# Reading a minibinder's interface with a corrinoid adenosyltransferase

The starting design is an 86-residue helical minibinder that rests against a corrinoid adenosyltransferase from the Patescibacteria group.

Target: MLYTKKGDNGTTKLFNCPQGTRVRKSELVFEALGTVDELNCMLGYTKVLARNAKQMLFMKTIKVSYENILEKTQQALFLVQAELGGSPIHIKSDHISYLEDVVFEVETVLPPINSFIIYGGGQVGAYLDLSRAVARRAERLVIAVFEKQNQSIHSNTFKFLNRLSSALYALARYANYEEGYTEKKPDYK

Starting binder: GLSLEEIAAIAISYIIAMIILAIIIAKLERKLANGEGDPEEVKDMIEVATHLLRREFVKLKRHLRKNLGGEDYDDYYDYYYDYYNQ

All structures and binding effects described here come from computational prediction, and none is measured.

The binder's second helix lies across the target's F58 and F104. Salt bridges accompany this packing: binder E47 pairs with target K63, binder R55 with target E105, and binder R62 and R65 with target E107. The tyrosine-rich third helix and the tail after it meet another patch, around the target's F116, S166 and Y169. Each step makes substitutions in the binder and is compared with the best design so far.

## Step 1: V48A and R54K

What happens when the second helix takes the smaller side chains of V48A and R54K?

Result: The pair is predicted to destabilize the complex greatly and is dropped. Binder V48 originally rests on target F58 and T61, while R54 only grazes target T108 and V109. The variant has no reliable pose. Lost valine packing is a plausible cause, but neither substitution is tested alone.

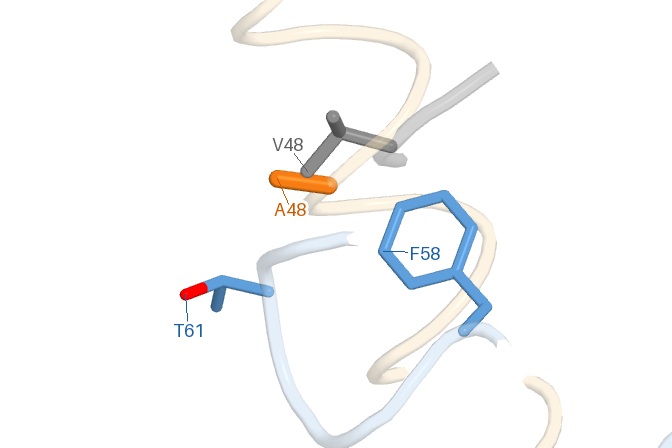
V48A beside target F58 and T61, with the old side chain gray, the new one orange and target residues blue. In every panel, a dashed line is a polar contact in that particular model; the text follows the consensus of the predictions, so the two can differ.

## Step 2: H51Q and Y80Q

How do glutamines compare with rings in H51Q and Y80Q?

Result: Predicted stability is about the same, so the starting design stays. Like the histidine, binder Q51 touches target F58 and hydrogen-bonds to E105, and it adds a bond to T108. In the third helix, Q80 trades packing along target residues 113 to 115 for hydrogen bonds to Y119 and the I117 backbone. The pose shifts, and gains may offset losses.

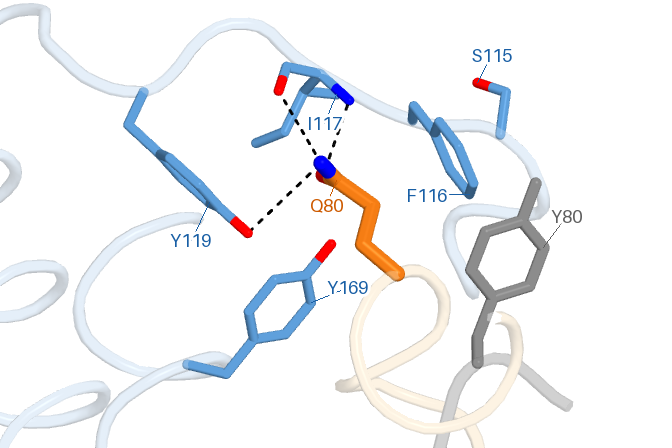
Y80Q near target F116, I117 and Y119, with the old binder overlaid on the new pose.

## Step 3: R55Y

What does an uncharged aromatic ring do in the second helix, as R55Y?

Result: A large destabilization is predicted, and the substitution is discarded. Binder R55 lies against target K60 and F104 and pairs with E105. Tyrosine cannot form that salt bridge, which may contribute here, but there is no dependable pose to inspect.

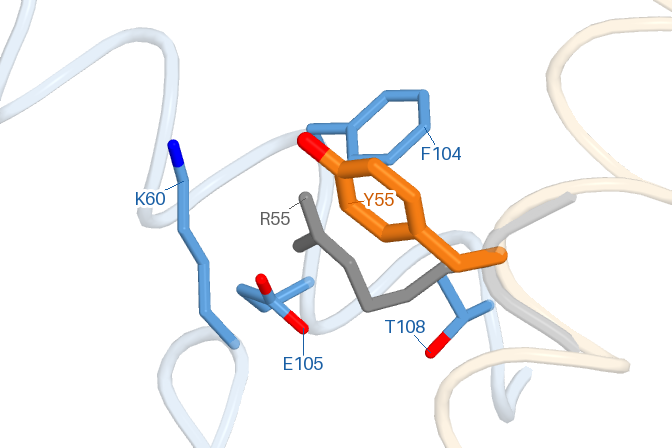
R55Y with target K60, F104, E105 and T108.

## Step 4: R55W

And how does the broader ring of R55W fare?

Result: It too is predicted to destabilize the complex severely, and arginine stays. Again the binder cannot be placed with confidence. Extra aromatic surface apparently does not replace what the flexible, charged arginine offers target F104 and E105 in this design.

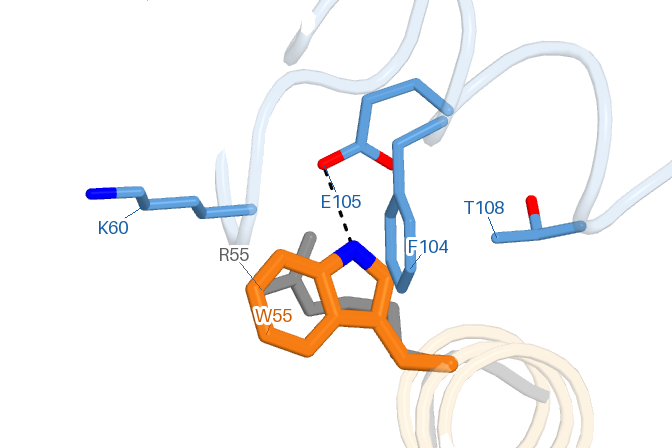
R55W with target K60, F104, E105 and T108.

## Step 5: E47D and R62K

What follows when E47D and R62K shorten two side chains but preserve their charges?

Result: The modelled complex is destabilized, so neither is kept. Binder D47 still pairs with target K63, and binder K62 with target E107, although binder H51 loses its packing against target T108. Reach and geometry may therefore matter even when the salt bridges survive.

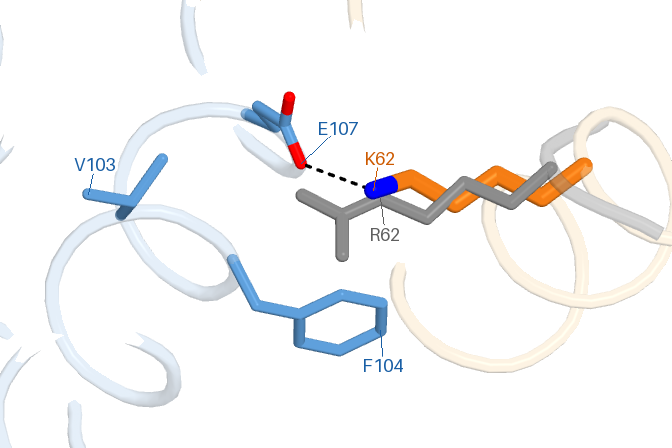
R62K beside target V103, F104 and E107.

## Step 6: N85Y

What does N85Y change by placing a ring in the tail?

Result: Predicted stability hardly moves, and asparagine remains. Binder N85 hydrogen-bonds to target S166 and makes a backbone hydrogen bond with R136. Tyrosine instead nestles among target V103, I113, S166, Y169 and A170, seemingly an even trade of polar bonds for largely hydrophobic packing.

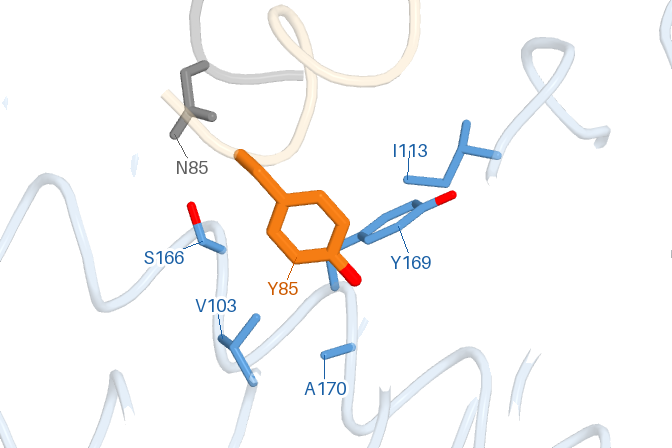
N85Y among target V103, I113, S166, Y169 and A170, with the old binder overlaid on the new pose.

## Step 7: L53V and Y79K

How does the complex respond to L53V in the second helix and Y79K in the third?

Result: Together they are predicted to stabilize it, and both enter the best design so far. Binder position 53 has no steady target contact before or after, and K79 gives up the tyrosine's contact with target F116. The pose shifts, but the contacts do not explain the gain.

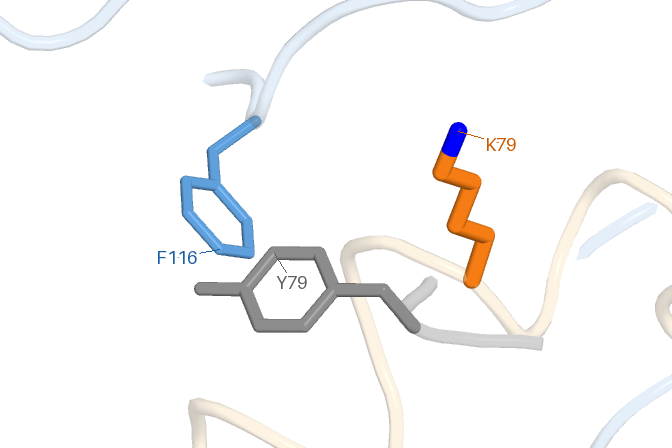
Y79K near target F116.

## Step 8: R62I

What is the effect of a branched hydrocarbon, introduced by R62I?

Result: The substitution is predicted to destabilize the complex and is set aside. Isoleucine keeps the arginine's packing on target F104 but loses its salt bridge to E107. Because this is the only substitution, it suggests that the charge pair contributes.

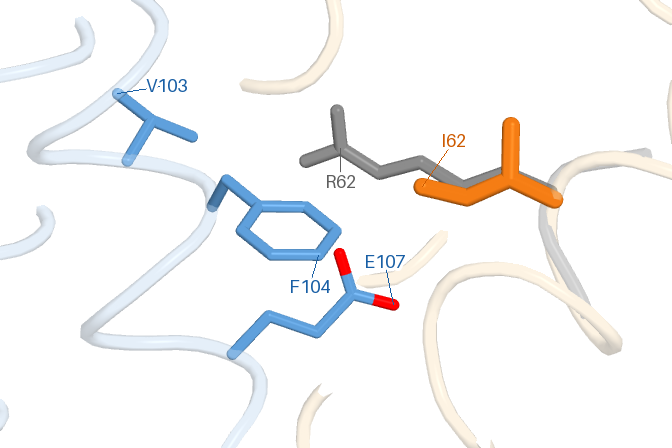
R62I beside target V103, F104 and E107.

## Step 9: R55W and Y77W

What comes of two tryptophans, R55W and Y77W?

Result: The prediction is a strongly destabilized complex, and both are rejected. Binder W55 has a hydrogen bond to target E105 in place of the salt bridge. In the third helix, W77 extends the tyrosine's contact with target I113 to neighbors including V106, L110 and Y169. Meanwhile binder V48 leaves target F58, and binder Y80 leaves target F116. More local packing need not mean a better interface.

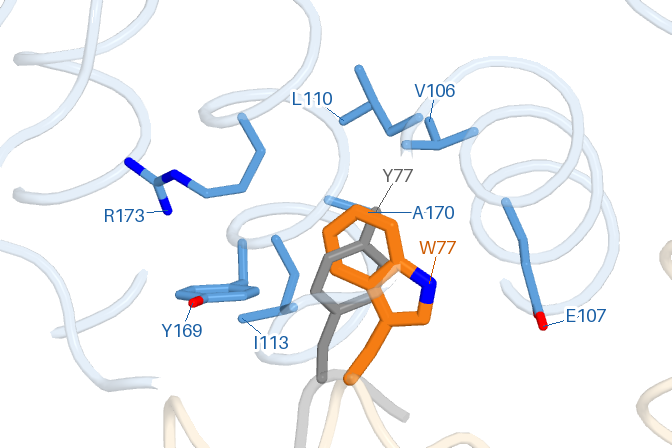
Y77W among target residues including V106, L110, I113 and Y169.

## Step 10: K59V and Y76R

Suppose K59V removes a positive charge from one helix and Y76R adds one to the next. What then?

Result: The pair is expected to destabilize the complex sharply and is not retained. Beforehand, binder K59 leans on target F104 and binder Y76 on target I113; afterward, no trustworthy pose emerges. Disturbing either hydrophobic contact could be responsible.

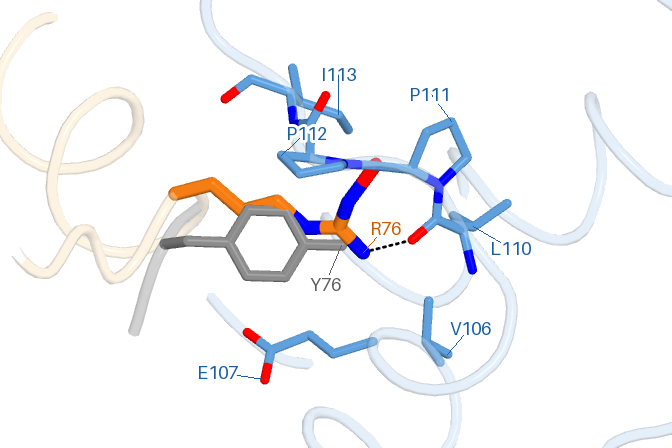
Y76R near target E107, L110, P112 and I113.

## Step 11: R55W and Y76D

How does R55W behave alongside an acidic substitution, Y76D?

Result: Heavy destabilization is predicted, leaving the best design so far unchanged. Binder W55 again exchanges the salt bridge with target E105 for a hydrogen bond. The short, charged D76 loses the tyrosine's hold on target I113, and the pose shifts. Both losses may count.

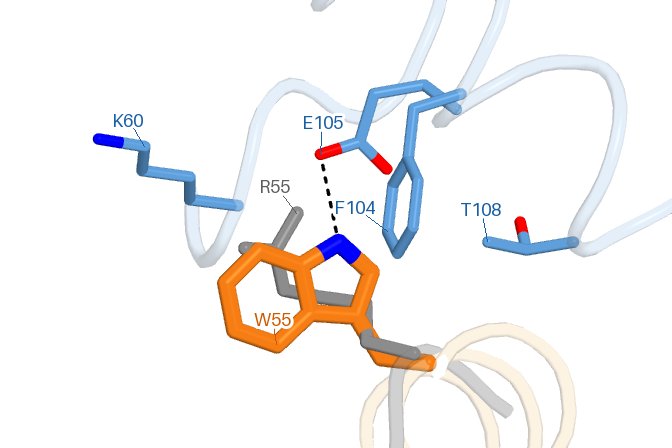
R55W with target K60, F104, E105 and T108.

## Step 12: R55Y and Y80K

Where does R55Y lead when Y80K accompanies it?

Result: Computed stability is essentially unchanged, and the pair is not adopted. Binder Y55 lies against target K60, F104 and E105 without a salt bridge, while K80 only brushes target F116, where tyrosine meets both N114 and F116. As the pose shifts, binder H51 bonds to the target's K60 backbone and binder Y76 reaches target L110 and P111. These gains may compensate, so R55 appears replaceable in some settings.

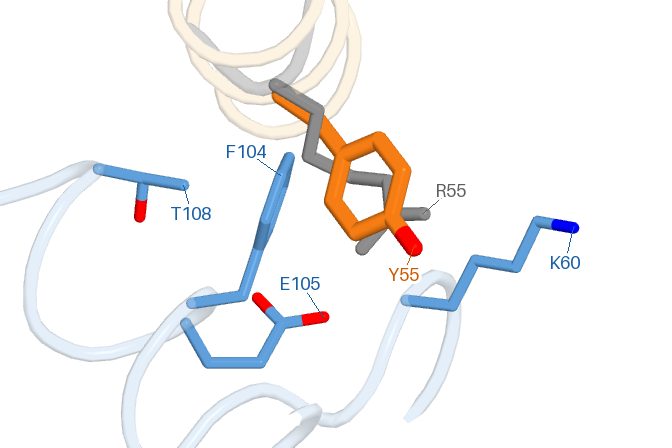
R55Y with target K60, F104, E105 and T108.

## Step 13: Y83P

What happens when Y83P puts a proline in the tail?

Result: This substitution is predicted to stabilize the complex and is carried forward. Binder Y83 has no steady contact at this stage, and proline only skims target F116 and Y119. In the shifted pose, binder H51 bonds to the target's K60 backbone and binder Y77 meets target V103, while binder Y80 leaves target F116. Proline restricts the backbone, so the benefit may come from shaping the tail.

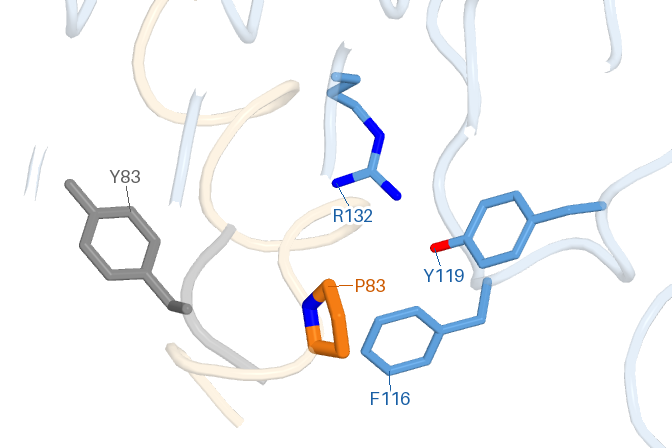
Y83P near target F116, Y119 and R132, with the old binder overlaid on the new pose.

## Step 14: V48L and R55D

What do a larger hydrophobic residue, V48L, and a reversed charge, R55D, do together?

Result: They destabilize the modelled complex, and neither stays. Binder L48 keeps the valine's contacts with target F58 and T61. Binder D55 loses target K60 and puts a negative charge close to target E105. That likely repulsion may outweigh new hydrogen bonds in the tail.

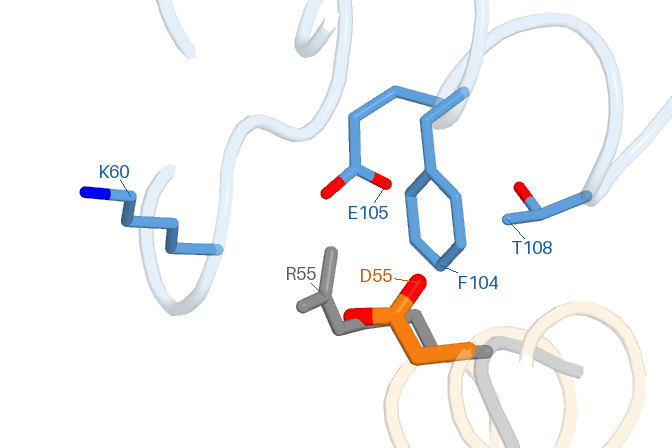
R55D with target K60, F104, E105 and T108.

## Step 15: R55L and D78Y

What if R55L and D78Y each remove a charge?

Result: The complex is predicted to be greatly destabilized, so both are dropped. Binder L55 touches target F104 and T108 but cannot pair with E105. In the third helix, Y78 turns a hydrogen bond to target S166 into simple packing. Binder K61 also loses its salt bridge to target E107, suggesting a cumulative cost in polar contacts.

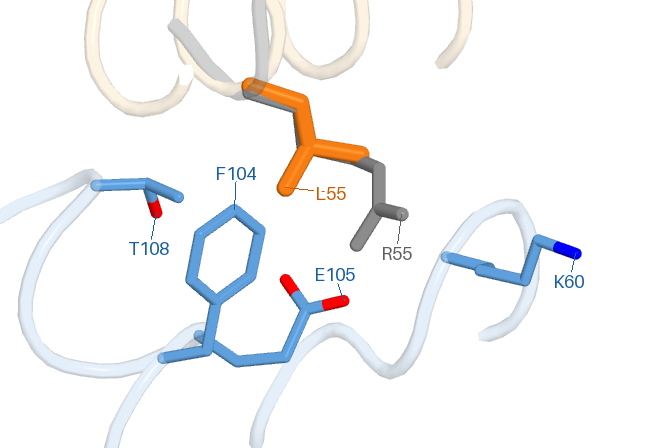
R55L with target K60, F104, E105 and T108.

## Step 16: L52Y and K59I

How does the second helix fare with L52Y and K59I?

Result: A large predicted destabilization rules the pair out. Binder L52 lightly touches target K60 and T61, whereas tyrosine finds no steady partner, and binder V48 loses target T61. Binder I59 still meets target F104. These modest contact changes do not fully explain the size of the effect.

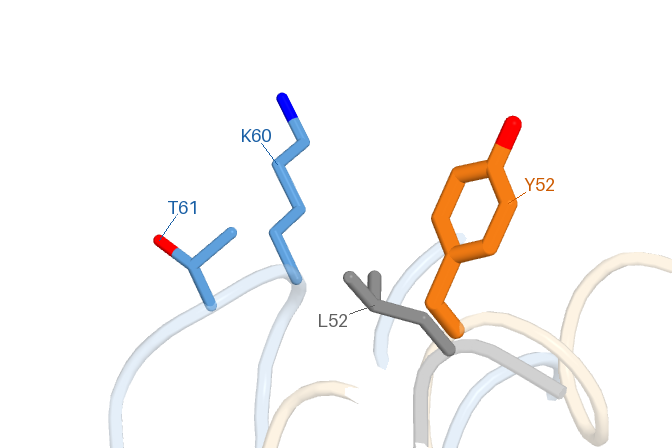
L52Y near target K60 and T61.

## Step 17: E47Q and R55D

What does neutralizing one charge with E47Q and reversing another with R55D bring?

Result: The combination is predicted to destabilize the complex strongly and is discarded. Binder Q47 stays on target F58 but loses the salt bridge to K63, and binder D55 again faces the like charge of target E105. Breaking both charge pairs probably contributes.

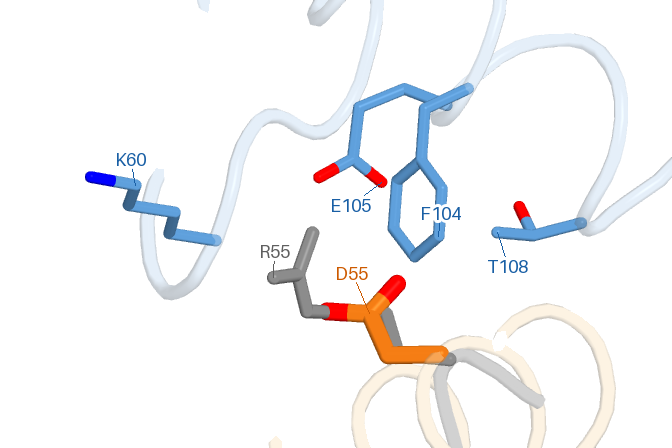
R55D with target K60, F104, E105 and T108.

## Step 18: Y73L and Y77M

What happens when Y73L and Y77M replace two rings in the third helix?

Result: Stabilization is predicted, and both are kept. Binder L73 reaches target E100, where the tyrosine has no steady contact. Binder M77 retains target V103 and adds R163. Elsewhere, binder Y76 gains packing on target E107, and binder Y81 a backbone hydrogen bond with target S166. Slimmer, more flexible side chains may let the helix settle, though their separate roles are unknown.

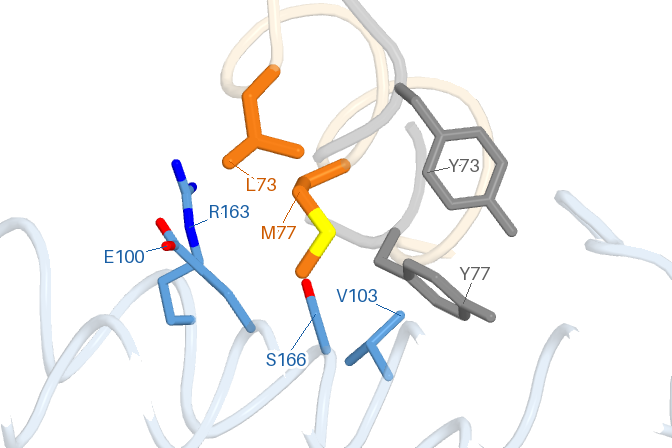
Y73L and Y77M near target E100, V103, R163 and S166, with the old binder overlaid on the new pose.

## The resulting design and the target's preferences

The best design overall carries L53V, Y73L, Y77M, Y79K and Y83P. It is predicted to form a far more stable complex than the starting design, with a confidently modelled interface.

Final binder: GLSLEEIAAIAISYIIAMIILAIIIAKLERKLANGEGDPEEVKDMIEVATHLVRREFVKLKRHLRKNLGGEDLDDYMDKYYDPYNQ

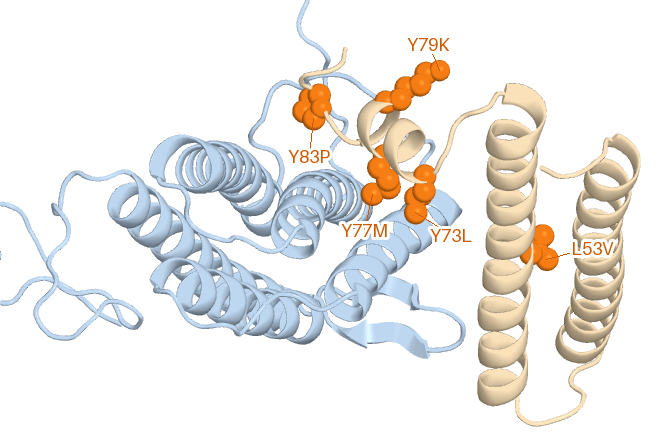
The whole final complex, with the target pale blue, the binder pale orange and side chains that differ from the start as orange spheres.

The predictions favor preserving the contact face of the binder's second helix. Hydrophobic V48 and V58 cover target F58 and F104 respectively, with K59 also leaning on F104, and binder H51 combines packing with hydrogen bonds. Long charged side chains complete this face: glutamate at 47 for target K63, and arginines at 55 and 62 for target E105 and E107.

Farther along, they favor leucine and methionine together at binder positions 73 and 77, near target E100, V103 and R163, as well as proline at 83 and the pairing of V53 with K79. In the final model, binder Y76, Y81 and Y84 supply aromatic packing, while binder D74 and D82 pair with target R163 and R136.

The predictions argue against placing an acid beside target E105, removing the charge at binder position 62, or shortening 47 and 62 together. Charged replacements for binder Y76 also fare poorly, though they appear only in pairs. Replacing binder R55 never improves predicted stability and is tolerated only as R55Y with Y80K, in a shifted pose.